The target is Flowering locus T.

Target sequence: MSLSPRDPLVLARVVGDVVDPFMRLISLRVNYGQRQVTNGLDLRTSQVLNKPTVEIGGDDLRNFYTLVMVDPDVPSPSNPHLREYLHWLVTDIPATTGTAFGNELVHYENPCPTSGIHRVALMLFWQLGRQTVYAPEWRQRFNTREFAENYNLGLPVAAVFFNCQRENGWGGRRT

Starting minibinder sequence: LEEELEKVMSEFVIESNLYLNKGGVVDIEDIRKKYKKAKKLAKIVGNEMYLKILKWYYKKIFQ

Backbone model:
Amino acid sequence: MSLSPRDPLVLARVVGDVVDPFMRLISLRVNYGQRQVTNGLDLRTSQVLNKPTVEIGGDDLRNFYTLVMVDPDVPSPSNPHLREYLHWLVTDIPATTGTAFGNELVHYENPCPTSGIHRVALMLFWQLGRQTVYAPEWRQRFNTREFAENYNLGLPVAAVFFNCQRENGWGGRRT
Amino acid sequence: LEEELEKVMSEFVIESNLYLNKGGVVDIEDIRKKYKKAKKLAKIVGNEMYLKILKWYYKKIFQ
Repeated sequence: MSLSPRDPLVLARVVGDVVDPFMRLISLRVNYGQRQVTNGLDLRTSQVLNKPTVEIGGDDLRNFYTLVMVDPDVPSPSNPHLREYLHWLVTDIPATTGTAFGNELVHYENPCPTSGIHRVALMLFWQLGRQTVYAPEWRQRFNTREFAENYNLGLPVAAVFFNCQRENGWGGRRT
Repeated sequence: LEEELEKVMSEFVIESNLYLNKGGVVDIEDIRKKYKKAKKLAKIVGNEMYLKILKWYYKKIFQ
């Protein structure tokens, strides 16, 4: 499975701003309720309040995976000086399962853009076996590349992203 | 050629990830052979994205 120059991850610069070019090796399905996340899907904050269901493929049940969810556009796309904001970190996810079977090291915090349209990326990394990972002290200024290097995770094996923006209207935002 | 490139790239990436994560078990010279073959094929096909992936792994493993 190749990552072409026209891939939505490349065109949206998730490849570049968050991760280096990588090869897709594993299926990754992300669902907010019945809505499957496809690359570039537009979602509002009310649609992402609760953690998604995540299903991970693979054909070797001895493999484990790490899922990283970040927003590189914090506080805004025009001035992202807190890039990246870590929304979710789940380690030790067994192959052919999902995040419910992993170690939720950083709990899901929903995206809540205040200005502009934010990219929200979910990256999947392969790990050979279980490993001890320490939660970062801060969600802000998280560095996905540096995290992957520190834990010898290599390049991503799957990724997907959506666009998220503030809910229009009073009811959605206030509740 | 594109199918052959896809095969060797997949094998190269899987073996390289194994090496970086664990070390030990994977023969580094087999990785080097696959690197050379994949690089030749990627240049012929003109796959710039694969050339970037190959460069990343080469730097991490051999430099």

All structures and outcomes here are computed predictions, not experimental measurements.

## Mutant 1: Y50F and W56R

Problem: The starting design is our first reference, meaning the best design so far. In its third helix, Y50 rests against target S2 and M23, and W56 against target G154 and L155. How does the Y50F/W56R mutant stack up against the reference on predicted binding?

Solution: Far behind it, with no reliable bound arrangement. Replacing a broad aromatic ring with a charged side chain may spoil the fit against target L155, although this pair alone cannot assign blame. Neither mutation is kept.

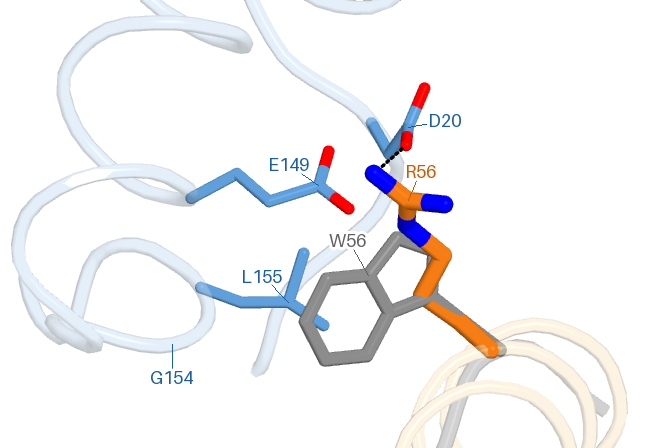
W56R near target D20, G154 and L155, with the old side chain gray, the new one orange and target residues blue. Each close-up shows one of several predicted models, with close polar atoms joined by dashes; some don't hold up in repeat predictions, and the text doesn't count them.

## Mutant 2: Y50F

Problem: Y50F alone removes the hydroxyl from the binder ring beside target S2 and M23. Is this mutant worth pursuing for binding?

Solution: Not for binding, which is predicted to be about the same, so Y50 stays. F50 touches the same target residues, suggesting that the hydroxyl is dispensable. This points to W56R as the likely cause of the previous loss.

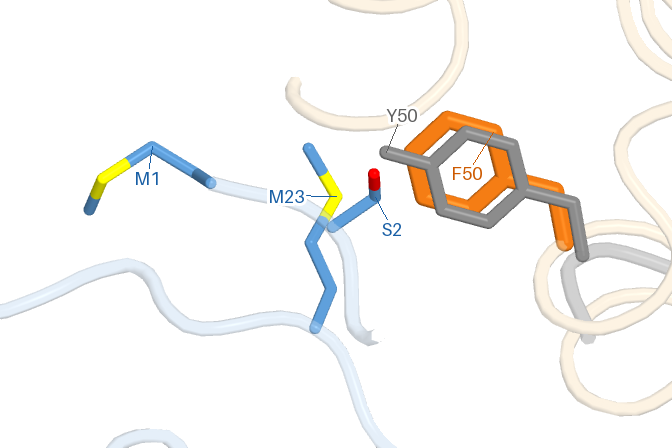
Y50F beside target M1, S2 and M23.

## Mutant 3: N17R and L18Y

Problem: In the binder's first helix, N17 and L18 both lie against target W126. Would the N17R/L18Y mutant bind less well than the reference?

Solution: Yes, it is predicted to bind less well, and both mutations are dropped. The new residues still touch target W126, and R17 even adds a hydrogen bond to its backbone. These contacts do not explain the decline.

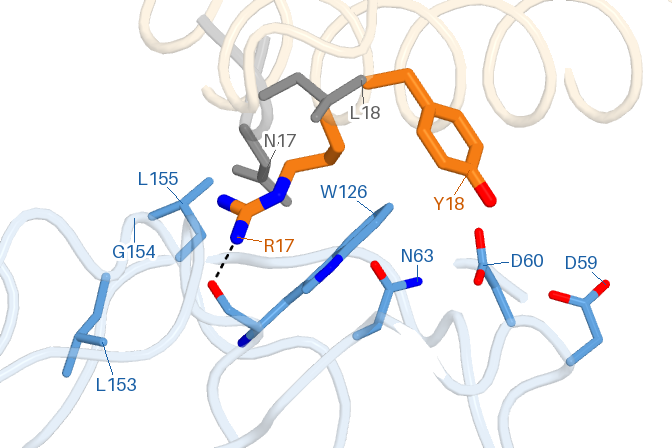
N17R and L18Y, with target W126 and surrounding residues.

## Mutant 4: Y50L

Problem: Y50L replaces the binder ring that meets target S2 and M23 with a smaller, branched side chain. How does this mutant compare with the reference?

Solution: Roughly level in predicted binding, so the reference stands. L50 keeps target S2 but loses M23, which suggests that the ring's contact with that methionine contributes little.

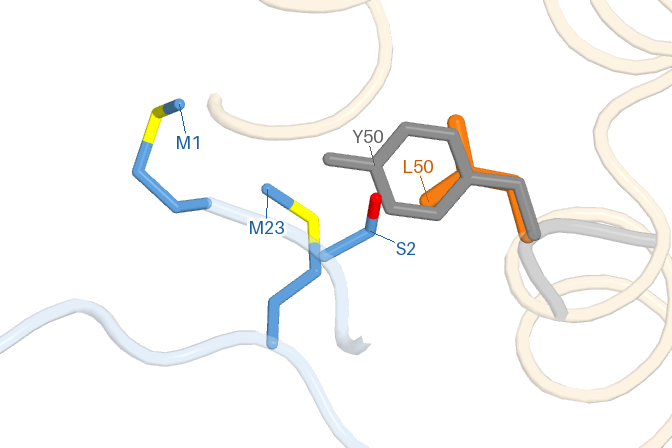
Y50L near target M1, S2 and M23.

## Mutant 5: E6S and I53Y

Problem: Binder E6, in the first helix, touches target M1 and hydrogen-bonds to its backbone. Binder I53, in the third, sits against target P21, F22 and M23. Is the E6S/I53Y mutant worth pursuing?

Solution: Not for predicted binding, which hardly moves, so neither mutation is kept. S6 only grazes target M1, while Y53 meets target F22, M23 and L155 and hydrogen-bonds to the M23 backbone.

The binder also shifts. Its M49 trades target V10 for S2, F22 and M23, its L18 leaves target W126, and its Y50 leaves target S2. The gains and losses may cancel.

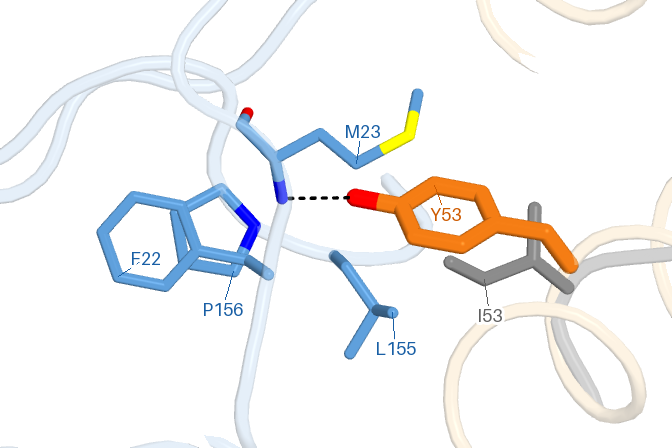
I53Y near target F22, M23 and L155, with the old binder superimposed on the new pose.

## Mutant 6: E6D

Problem: E6D shortens the binder side chain that hydrogen-bonds to target M1 while preserving its negative charge. Would this mutant bind less well than the reference?

Solution: No, it is expected to bind about as well, and E6 stays. D6 loses that bond and only brushes target M1 and M23, while binder Y50 gains a hydrogen bond to the target S2 backbone. The original bond seems either minor or readily offset.

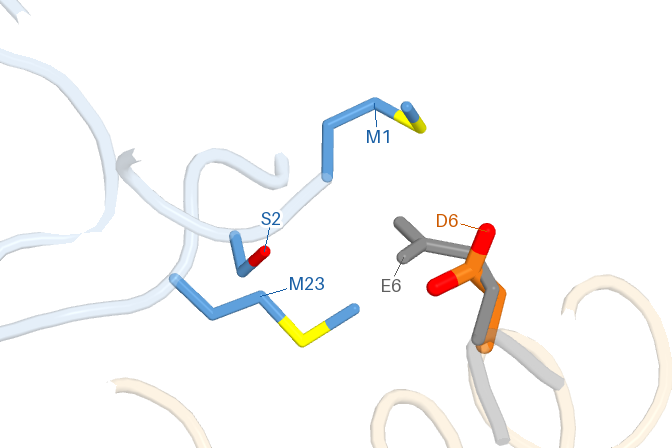
E6D beside target M1, S2 and M23.

## Mutant 7: S10E

Problem: S10, in the binder's first helix, scarcely reaches target M23 and L25. How does the S10E mutant stack up against the reference?

Solution: Ahead of it in predicted binding, so S10E joins the reference. E10 now lies against target M23. Glutamate's extra length may let its methylene groups meet the methionine while its charged tip stays in water, though this contact need not be the whole explanation.

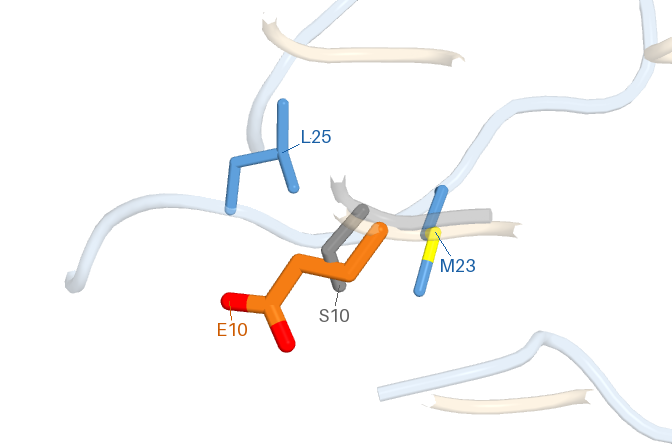
S10E with target M23 and L25.

## Mutant 8: Y50F

Problem: With S10E in place, binder Y50 touches target S2 and hydrogen-bonds to both its backbone and its side chain. Is Y50F worth pursuing in this setting?

Solution: Not for binding; the prediction is essentially unchanged, and Y50 stays. F50 cannot make those bonds but rests against target S2 and M23, while binder E10 picks up target L25. Exposed hydrogen bonds often bring little net benefit because water can replace them, which may apply here.

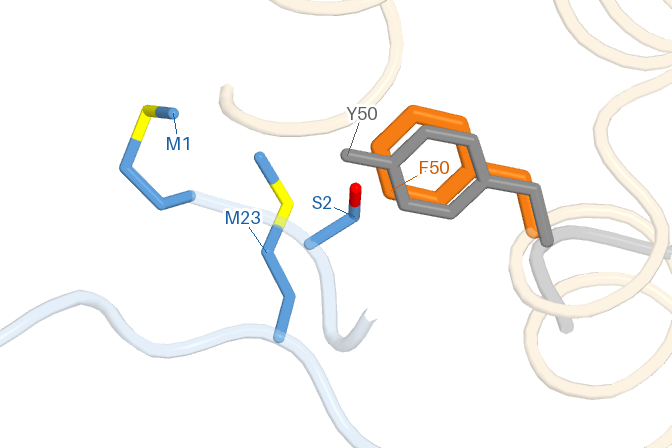
Y50F alongside target M1, S2 and M23.

## Mutant 9: K22W and W56M

Problem: Binder loop residue K22 touches target L128. Binder W56 covers target D20, G154 and L155 and hydrogen-bonds to D20. Would the K22W/W56M mutant bind less well than the reference?

Solution: Yes, far less well by prediction. No dependable complex emerges, and the pair is discarded. Methionine lacks tryptophan's flat face and hydrogen-bond donor, a plausible cause, but the bulky W22 could also contribute.

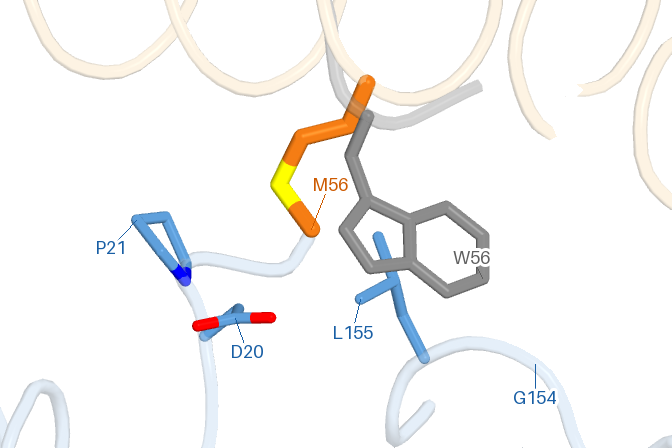
W56M near target D20, P21, G154 and L155.

## Mutant 10: Y57R

Problem: Y57, in the binder's third helix, leans on target L155. Where does the Y57R mutant stand relative to the reference?

Solution: Far behind it in computed binding, so Y57 stays. The binder can no longer be placed with confidence. Target L155 offers a nonpolar surface that probably suits an aromatic ring much better than a flexible, charged arginine.

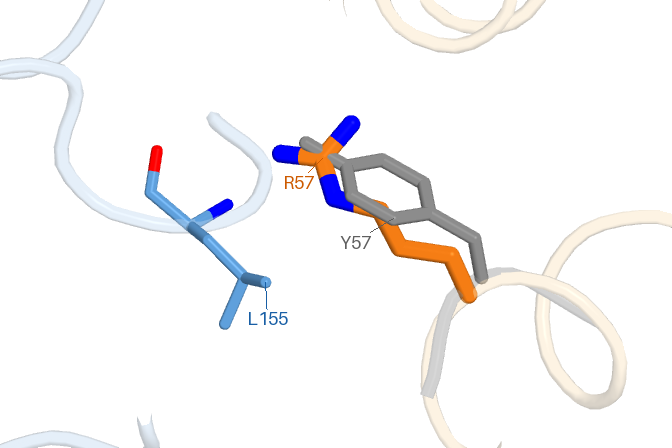
Y57R beside target L155, with the mutant superimposed on the reference's pose.

## Mutant 11: K22Y

Problem: K22Y puts an aromatic ring in the binder loop, where lysine touches target L128. Is this mutant worth pursuing?

Solution: Not for binding, which is modelled as about equal, so K22 stays. Y22 finds no lasting contact, and binder E10 loses its contact with target M23. Neither lost contact seems essential, which also casts doubt on packing as the sole reason for the S10E gain.

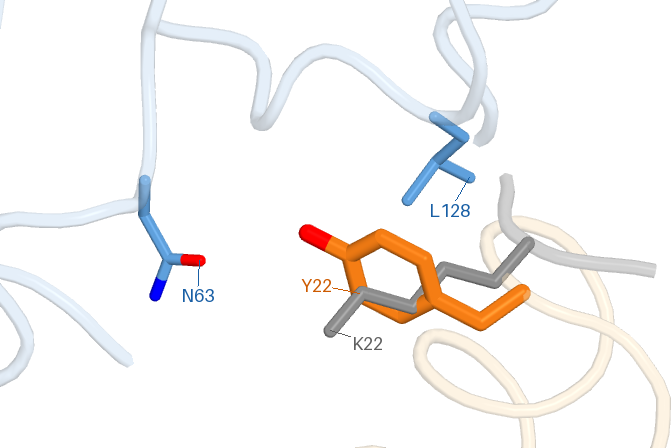
K22Y with target N63 and L128.

## Mutant 12: M9Y

Problem: M9, in the binder's first helix, nestles against target M23. Would the M9Y mutant bind less well than the reference?

Solution: Yes, predicted binding is far weaker, and M9 is retained. There is no trustworthy bound structure to inspect. Methionine can bend to fit a confined space, so one inference is that tyrosine's rigid ring is too bulky here.

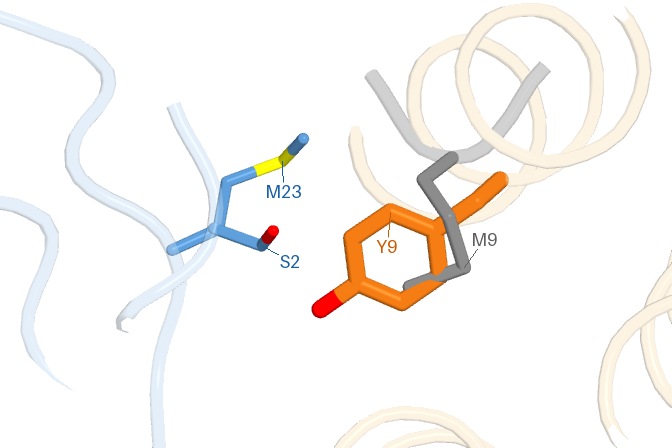
M9Y near target S2 and M23.

## Mutant 13: L18I and K52L

Problem: Binder L18, in the first helix, touches target W126, and binder K52, in the third, touches target P21. How does the L18I/K52L mutant stack up against the reference?

Solution: Ahead of it in predicted binding, and both mutations join S10E in the reference. I18 reaches target L128 as well as W126, L52 stays on target P21, and binder E10 loses target M23. Isoleucine's branching may fit its nonpolar patch better, or leucine may suit proline better than lysine does. The credit cannot be divided from this pair.

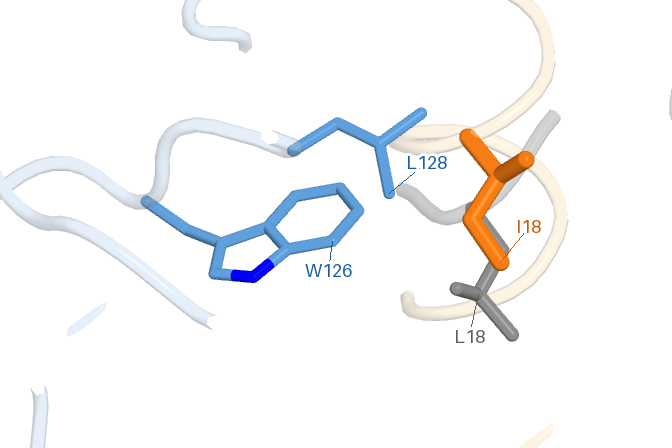
L18I beside target W126 and L128.

## Mutant 14: E6W

Problem: In the current reference, binder E6 only skims target M1, S2 and M23. Is the much bulkier E6W mutant worth pursuing?

Solution: Not for binding, which is predicted to stay level, so E6 remains. W6 does settle against target M1 and M23. Chain ends are often mobile, so extra contact near the target's N-terminus may be worth little.

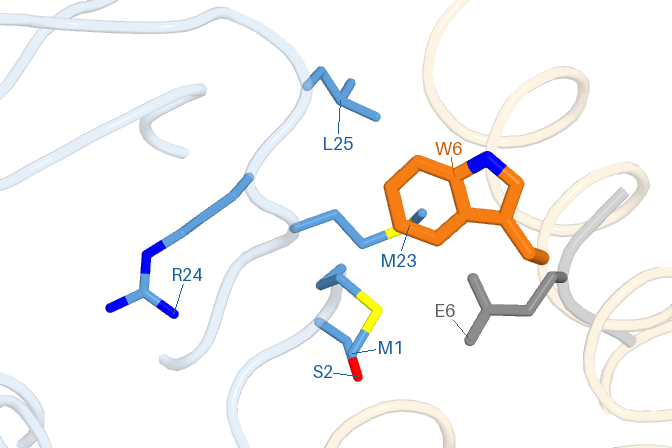
E6W near target M1, S2 and M23.

## Mutant 15: N21Q

Problem: N21, at the end of the binder's first helix, touches target L128. N21Q lengthens its amide side chain by one methylene group. Would this mutant bind less well than the reference?

Solution: No, it is predicted to bind far better and becomes the reference. Q21 hydrogen-bonds to the backbones of target W126, L128 and N152, and fits against those residues and Q127. The added reach probably lets the amide, which both donates and accepts hydrogen bonds, meet backbone groups that asparagine cannot. Elsewhere, binder I53 gains contact with target L155, and binder Y57 hydrogen-bonds to that residue's backbone.

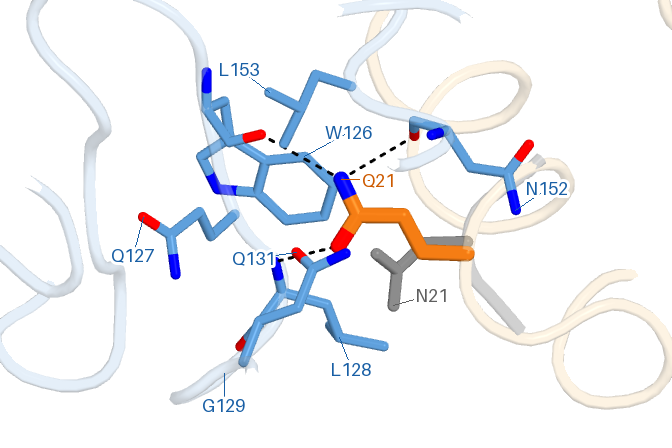
N21Q among target W126, Q127, L128 and N152.

## Mutant 16: L52E

Problem: L52E places a negative charge where the binder's leucine meets target P21. How does this mutant compare with the reference?

Solution: Roughly level in computed binding, so L52 stays. E52 still touches target P21. Lysine, leucine and glutamate all make this contact, suggesting that a short stretch of hydrocarbon is enough.

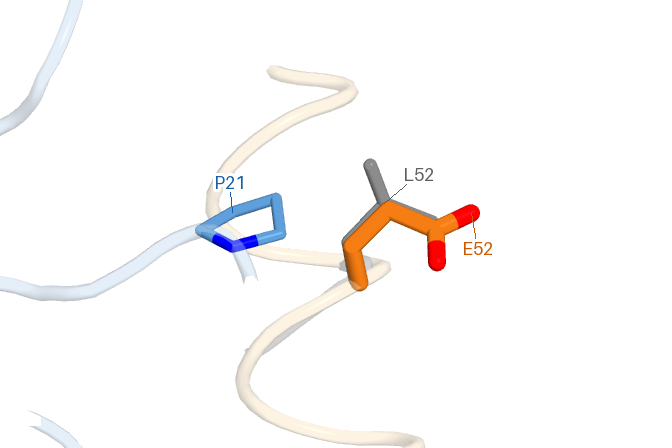
L52E beside target P21.

## Mutant 17: Q21N and W56Y

Problem: Binder Q21 hydrogen-bonds to the target backbone at W126, L128 and N152. Binder W56 bonds to target D20 and covers it along with G154 and L155. Is the Q21N/W56Y mutant worth pursuing?

Solution: No, it is predicted to bind far worse and is set aside. N21 loses the backbone bonds and touches only target L128, while Y56 keeps target G154 and L155 but loses D20. Undoing N21Q probably accounts for much of the drop, though the smaller ring may add to it.

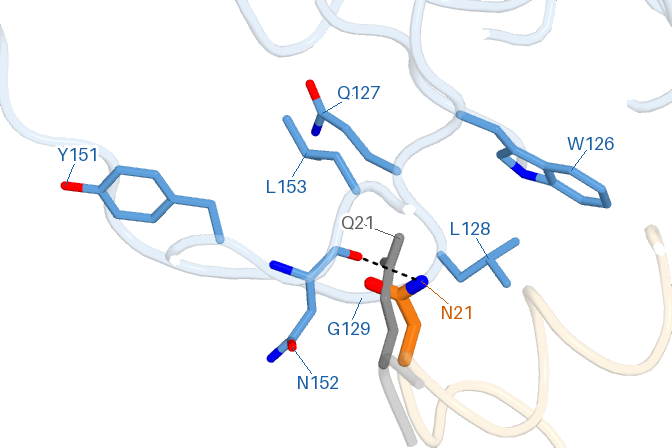
Q21N among target W126, Q127, L128 and N152.

## Mutant 18: N47D

Problem: N47, in the loop before the binder's third helix, makes only glancing contact with target S2. Would the N47D mutant bind less well than the reference?

Solution: No, about as well according to the prediction, and N47 stays. D47 forms a hydrogen bond to target S2, but competition from water may cancel the benefit.

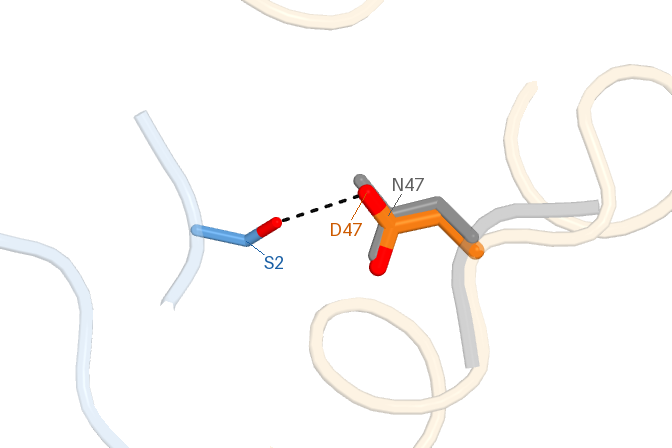
N47D beside target S2.

## Mutant 19: K22R

Problem: K22R preserves the positive charge of the binder loop residue that lies against target L128. How does this mutant stack up against the reference?

Solution: Roughly level in predicted binding, so K22 stays. R22 also rests on target L128, probably because either long side chain can supply this modest contact.

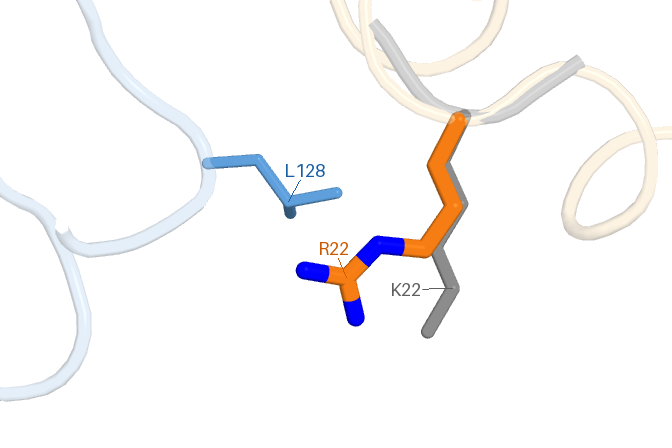
K22R beside target L128.

## What the target favors

The best design overall carries S10E, L18I, N21Q and K52L, and is predicted to bind far better than the starting design.

Final sequence: LEEELEKVMEEFVIESNIYLQKGGVVDIEDIRKKYKKAKKLAKIVGNEMYLLILKWYYKKIFQ

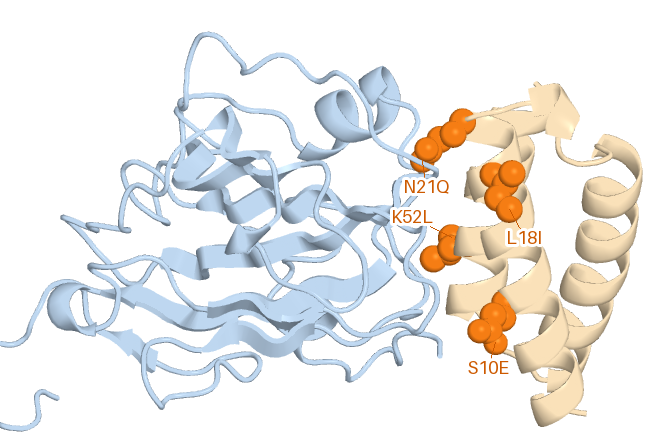
The final complex, with the target pale blue, the binder pale orange and side chains that differ from the start as orange spheres.

In the binder's first helix, the predictions most clearly favor glutamine at position 21, long enough to bond to the target backbone at W126, L128 and N152. They also favor flexible M9 against target M23, and glutamate over serine at position 10, although E10 has no steady contact in the final complex. Binder I18, on target W126, is favored together with L52, which itself tolerates replacement by glutamate.

In the third helix, the predictions favor aromatic W56 and Y57 against target L155, with hydrogen bonds to target D20 and the L155 backbone respectively. Nonpolar binder I53 spans target P21, F22, M23 and L155. Binder V13 and M49 add nonpolar contacts, and binder K60 forms a salt bridge with target E149, but their importance is untested.

The predictions argue against tyrosine at binder position 9, asparagine at 21, arginine at 57 and the N17R/L18Y pair. Every mutant lacking W56 also fares far worse, though each carries a second mutation. Binder positions 6, 22, 47 and 50 tolerate the single mutations tried, and extra contacts with the target's N-terminus bring no clear predicted gain.